Client: The target is Type-4 uracil-DNA glycosylase: MERTDGIDVVECERCPALVDCRSRIVNGHGPVDADVALVGEAPGANEDREGRPFVGRSGDVLDEALGAAGIPRETVRIINCVRCRPPDNRDPHEEELANCRPYLDAEVDAVDPEALVTLGKVPAEHLLDRSVGVTDEAGEVYDARIAGAPRRVVVSVHPAATLYDPSQREALDRALERAADLAGESESGQSRLGEF

The starting minibinder is: GFEEELKKLIARLEKHIRDLIKNKKFLPILEAKLAEAIKAGDEEETDFHKQLVAFITNVIKELKELIKDDIIEIKELIASN

Here is the predicted structure of the unmutated complex.
Amino acid sequence: MERTDGIDVVECERCPALVDCRSRIVNGHGPVDADVALVGEAPGANEDREGRPFVGRSGDVLDEALGAAGIPRETVRIINCVRCRPPDNRDPHEEELANCRPYLDAEVDAVDPEALVTLGKVPAEHLLDRSVGVTDEAGEVYDARIAGAPRRVVVSVHPAATLYDPSQREALDRALERAADLAGESESGQSRLGEF
Amino acid sequence: GFEEELKKLIARLEKHIRDLIKNKKFLPILEAKLAEAIKAGDEEETDFHKQLVAFITNVIKELKELIKDDIIEIKELIASN
Repeated sequence: MERTDGIDVVECERCPALVDCRSRIVNGHGPVDADVALVGEAPGANEDREGRPFVGRSGDVLDEALGAAGIPRETVRIINCVRCRPPDNRDPHEEELANCRPYLDAEVDAVDPEALVTLGKVPAEHLLDRSVGVTDEAGEVYDARIAGAPRRVVVSVHPAATLYDPSQREALDRALERAADLAGESESGQSRLGEF
Repeated sequence: GFEEELKKLIARLEKHIRDLIKNKKFLPILEAKLAEAIKAGDEEETDFHKQLVAFITNVIKELKELIKDDIIEIKELIASN
């Protein structure tokens, strides 16, 4: 029952509760060669309807924060830990996260980003395989093995937090700026040579 | 030293308490907005506020645990001096 087209999931029935709730599978979006990948938790109602990640109010905040950091949204890959909307917007269960992980890993391997930014507690804990206090650790960079390779993970708050607590916008901005810096470091030698 | 470590732990505890108080003020506001959205039959607004209420509820839970841990660390530091 599982079918993929490259890194896009076309058919999947692994998570009965999510299959019953979703209107469609919401795959990752953005360039397949992006230097920065943003990892969210799960699709919401708007994402489920439109078939793209981060298109609701949280997506509007993310767009604004990306713009402030000098990162055009069209240059980043945006993905979720699970690709199907959970009922009542609950967090995905551990089993659902595990069922969907092979798709996340395949996507991370194919995109091969310089930095992964986790947007919220669920993706941070899922990728770092430990408890994460996002309010304390926002902006921090950790090394982790993901999809069989060393990856740099930048912890961020979820953009939704800024919708009720504007003071968290600084943490979101710091994380995105850190991701841009990490991507720029990979190109720094070439950039310096070009500036002679 | 002991004084520097104690100051850092107290500052951390104060930050967590401040954050907890702030989030506890936001929660009932968001719950009221959720109730309004449900009553209006507005599925998009209902979904949005369900997400925010679930999110902030977890933040409050985490902050309470961090505060408990902070207090334990402070007591242990004082006892070991």

Consultant: Every structure and outcome here is a computed prediction, not a laboratory measurement.

Client: The first mutant is L52→Y, on binder helix 2, where leucine lightly brushes the target's A160 and Y164. What happens?

Consultant: The predicted effect is strongly negative, so the starting design remains the current lead. The model cannot place this mutant reliably, which leaves no contacts to interpret. Tyrosine may be too bulky for the space.

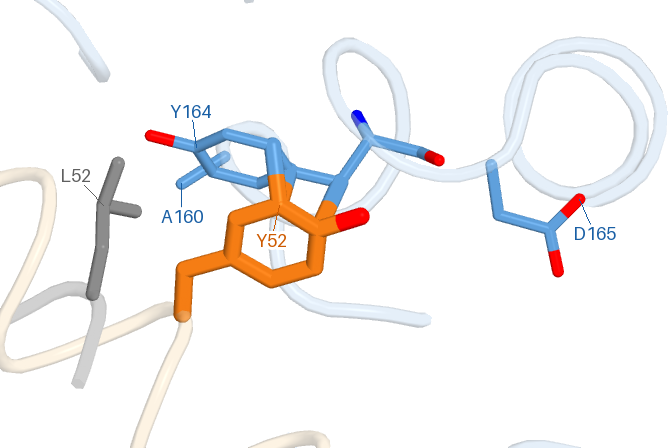
L52→Y near target A160, Y164 and D165, with the old side chain gray, the new one orange and target residues blue. Here and below, any dashes link polar atoms that lie close in one sampled model; only those that persist from model to model count as bonds in the text.

Client: What about F55→M + V59→H, also on helix 2? F55 rests against target H158, A161 and Y164, while V59 grazes Y164.

Consultant: By the model, this mutant is far more likely to bind, and it becomes the current lead. M55 fits against target H158, A160 and A161, and H59 just reaches T135 and Q168. Flexible methionine may follow this surface better than a rigid ring, and histidine may suit its polar neighbours, but their contributions cannot be separated.

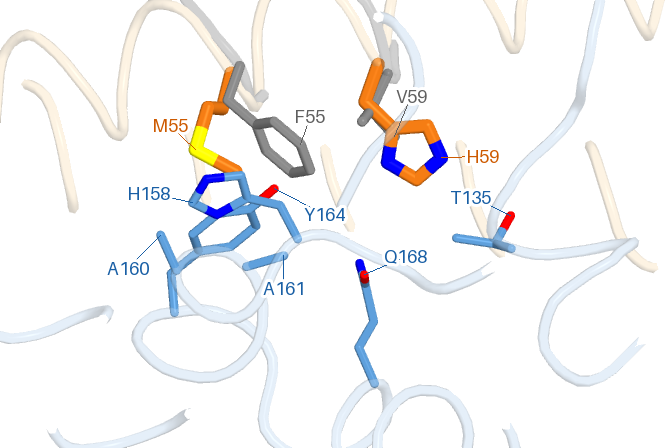
F55→M + V59→H with target T135, H158, A160, A161, Y164 and Q168.

Client: On helix 2, E62 lies against target K121 and forms a salt bridge with it. What does E62→S do?

Consultant: The predicted effect is neutral, and E62 stays. Serine still meets K121 without the charge pairing, while binder K50 gains contact with target D88. Either the bridge matters little or that gain offsets its loss.

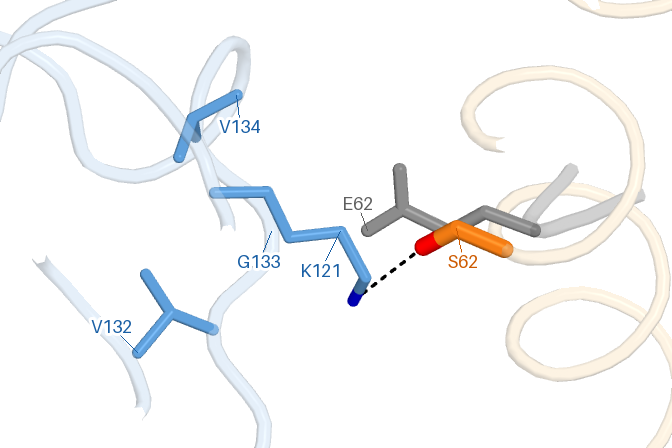
E62→S with target K121, V132, G133 and V134.

Client: And F48→Y? This helix 2 ring sits against target R57 and L163.

Consultant: The model makes it less likely to bind than the current lead. Tyrosine touches the same residues, so the contacts don't explain the drop. Its hydroxyl may be costly to bury.

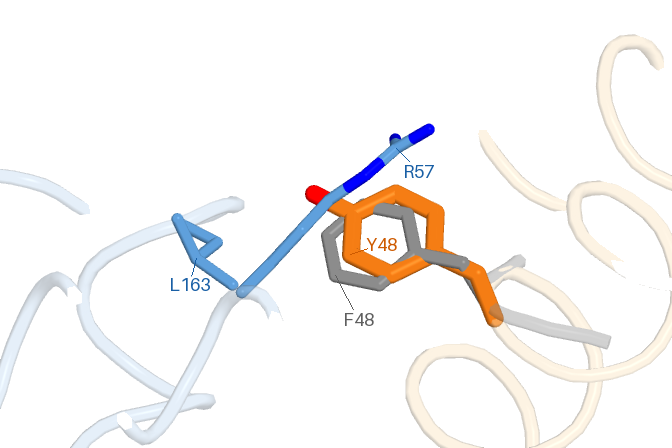
F48→Y beside target R57 and L163.

Client: How about E44→W + E45→V? These helix 2 glutamates form salt bridges with target R49 and R57, respectively.

Consultant: That mutant is predicted to be much less likely to bind, and no dependable bound arrangement emerges. Removing both acids probably leaves the arginines without charge partners, though tryptophan's bulk could also contribute.

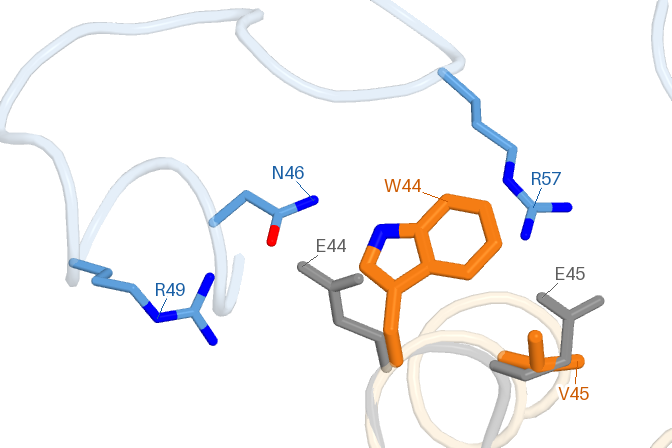
E44→W + E45→V laid onto the current lead's pose, with target N46, R49 and R57.

Client: A32, on binder helix 1, has no consistent contact with the target. How does A32→Q fare?

Consultant: The prediction is essentially unchanged, so alanine stays. Glutamine doesn't engage the target either, which presumably explains the tolerance.

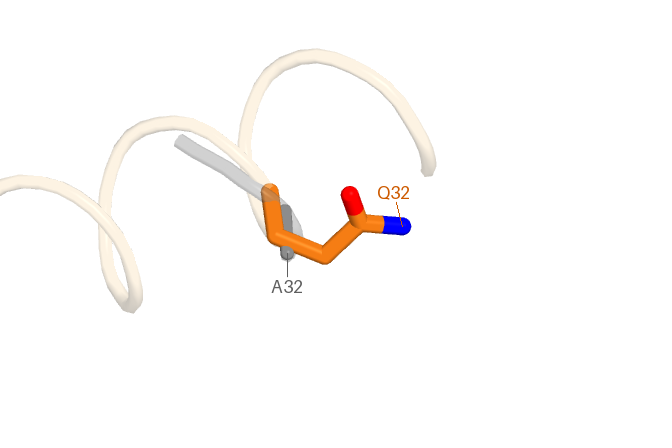
A32→Q, with no target residue near enough to draw.

Client: Next is A54→N + L66→F on helix 2. A54 has no regular target partner, and L66 only skims target D136.

Consultant: The predicted effect is positive, and both replacements join the current lead. N54 lightly meets the target loop at D88, N89 and R90, while F66 settles against G133. Binder E62 also ends up near the like-charged target E125. An amide plausibly suits that polar loop, and a ring can lie over glycine's exposed backbone, but either replacement could account for the gain.

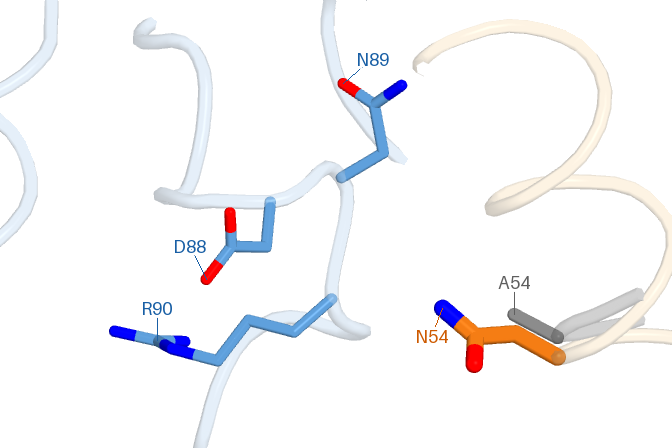
A54→N beside target D88, N89 and R90.

Client: What of K15→M + E62→L? On helix 1, K15 forms a salt bridge with target D136. E62 pairs with target K121, close to E125.

Consultant: The computed effect is heavily negative. Both bridges vanish: M15 scarcely reaches D136, and L62 only brushes target K121, V132 and G133. Binder H16 also loses its snug fit against D136, and new contacts from binder D47 and K50 don't compensate. Since serine is tolerated at 62, losing K15 seems the likelier cause, although leucine could carry its own cost.

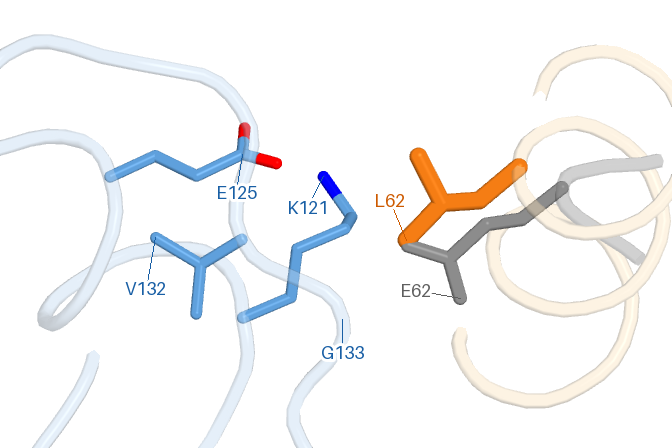
E62→L with target K121, E125, V132 and G133.

Client: And K15→Y + F48→K? That changes the lysine paired with target D136 and the ring against target R57 and L163.

Consultant: Binding is far less likely, by the model, which finds no convincing placement. Tyrosine cannot supply a positive charge for D136, and lysine would put one beside R57 while removing a hydrophobic ring. Both could hurt.

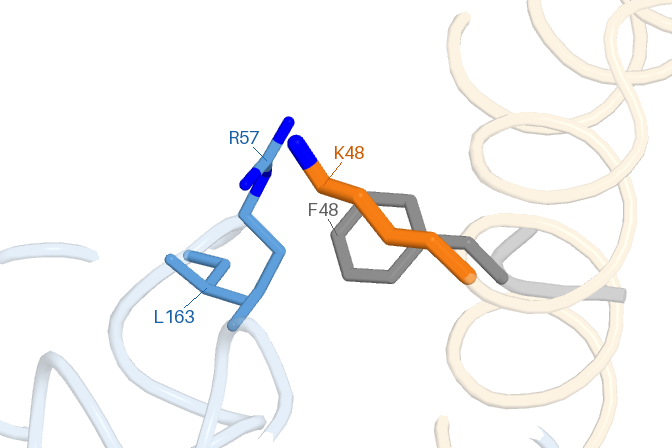
F48→K beside target R57 and L163.

Client: How does N23→M + H59→L compare? N23, on helix 1, grazes target Y164, and H59 makes light contact with target T135 and Q168.

Consultant: Its predicted effect is negative, so neither is kept. M23 lies against target Y164 and D165, while L59 gives up its polar neighbours for a faint touch on Y164. Losing histidine may outweigh the added contact, though methionine could itself be unfavorable.

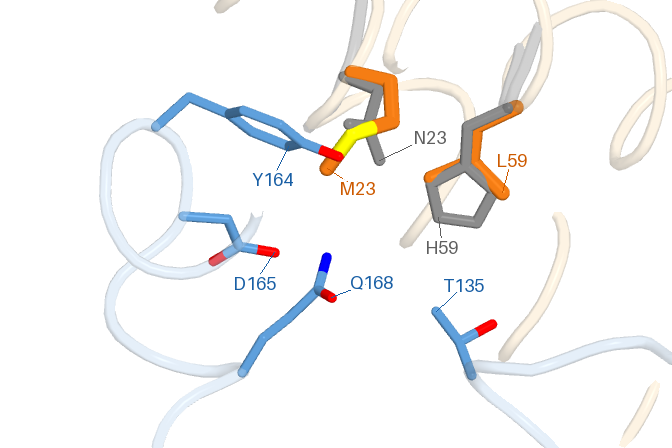
N23→M + H59→L with target T135, Y164, D165 and Q168.

Client: Consider H16→N + N58→H. On helix 1, H16 leans on target D136 and hydrogen-bonds to it. On helix 2, N58 just reaches target D91.

Consultant: This one is modelled as less likely to bind. N16 keeps only a slight contact with D136, and H58 stays marginal at D91. The lost hydrogen bond is a plausible cause, even though binder D47 gains one to the backbone of target A45 and binder K50 meets target D88.

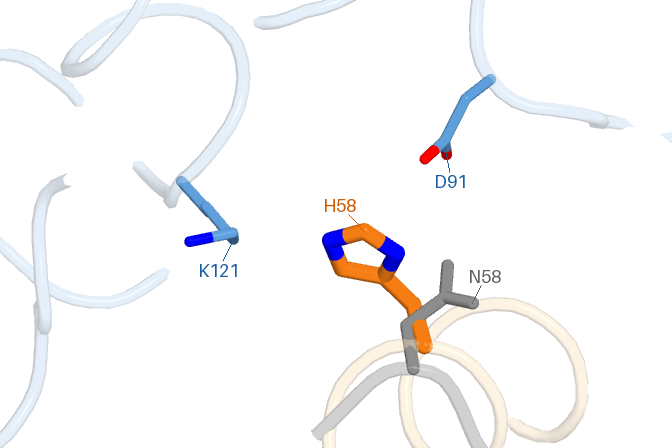
N58→H with target D91 and K121.

Client: What happens with N23→G + I56→V? N23 skims target Y164, and I56, on helix 2, presses against it.

Consultant: It is about as likely to bind, by the model, and the current lead stands. G23 loses touch with the target, V56 keeps the Y164 contact, and binder D47 again bonds to target A45's backbone. A smaller hydrophobic residue apparently suffices at 56.

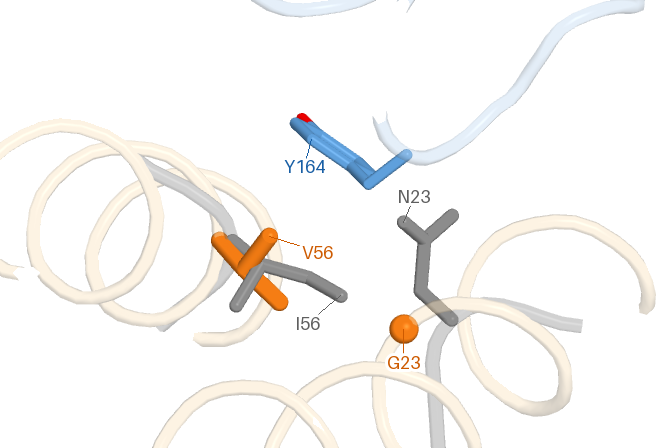
N23→G + I56→V around target Y164.

Client: And K15→R + D19→P on helix 1? K15 has its bridge to target D136, while D19 brushes target T135.

Consultant: The predicted effect is negative. Neither new residue holds a target contact, and binder H16 no longer nestles against D136, although binder D47's bond to target A45 appears. Proline may distort the helix, so this doesn't show that arginine alone is unsuitable.

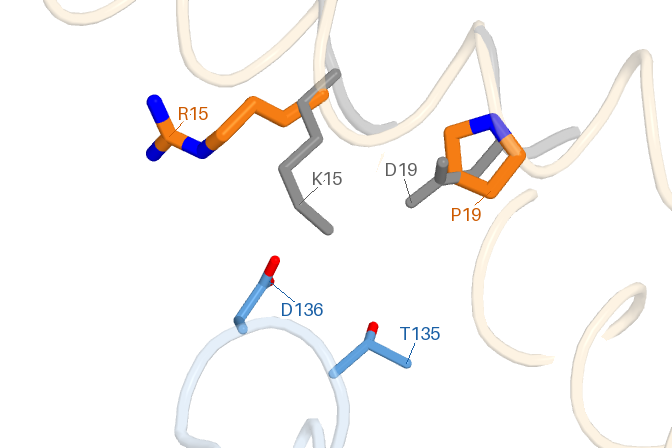
K15→R + D19→P with target T135 and D136.

Client: L30, on helix 1, rests against target Y164. What does L30→F do?

Consultant: The model rates it more likely to bind, and it becomes the current lead. F30 has the same partner, so no new contact explains the gain. Its ring probably offers the tyrosine a broader, aromatic surface.

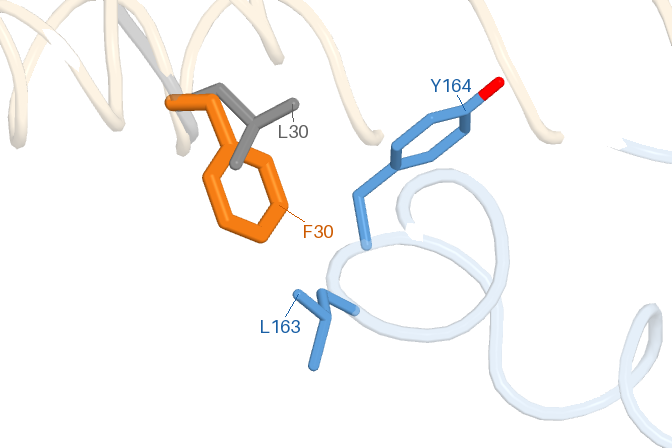
L30→F beside target L163 and Y164.

Client: What about F26→Y + L52→F? F26, on helix 1, lies against target Y164 and D165, and L52 now sits against Y164 too.

Consultant: The modelled effect is negative, so both are left out. Y26 keeps its partners and adds a hydrogen bond to D165, while F52 reaches target L163 as well as Y164. Those extra contacts don't account for the decline. Crowding at 52 would fit both this result and L52→Y, but Y26 may share the blame.

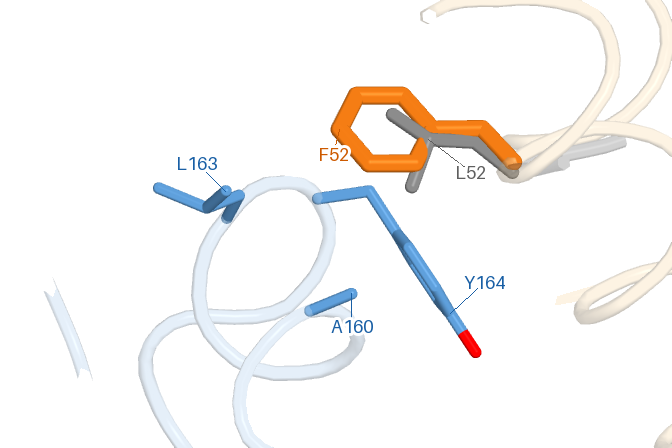
L52→F with target A160, L163 and Y164.

Client: Which design ranks highest overall?

Consultant: The one carrying L30→F + A54→N + F55→M + V59→H + L66→F, which is predicted to be far more likely to bind than the start and has a confidently modelled interface.

Its sequence is: GFEEELKKLIARLEKHIRDLIKNKKFLPIFEAKLAEAIKAGDEEETDFHKQLVNMITNHIKELKEFIKDDIIEIKELIASN

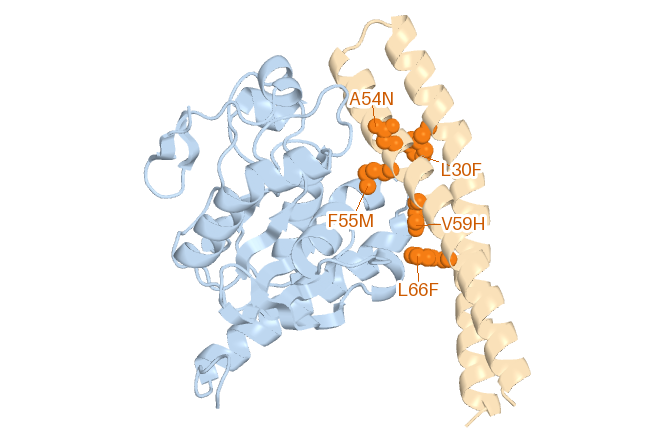
The final complex, with the target pale blue, the binder pale orange and side chains that differ from the start as orange spheres.

Client: So what does this target want from a binder?

Consultant: The predictions favor a fitted hydrophobic cluster around target Y164, built from binder F26, F30, L52, M55 and I56. Phenylalanine beats leucine at 30, leucine is preferred to the rings tried at 52, and valine appears acceptable at 56. Binder F48 covers target R57 and L163, and does better without a hydroxyl. Methionine at 55 with histidine at 59, and asparagine at 54 with phenylalanine at 66, are favored as pairs.

Around that cluster, the predictions favor keeping complementary polar groups: binder K15 and H16 facing target D136, and acids at binder 44 and 45 near the target's arginines. In the final model, binder K22, D47 and K50 also pair with target D165, R85 and D88, respectively, though none is varied here. Binder position 32 tolerates glutamine, and 62 tolerates serine.

The likely things to avoid are extra bulk at 52, a positive charge at 48, proline within helix 1, and removing the partners of target D136 or R57.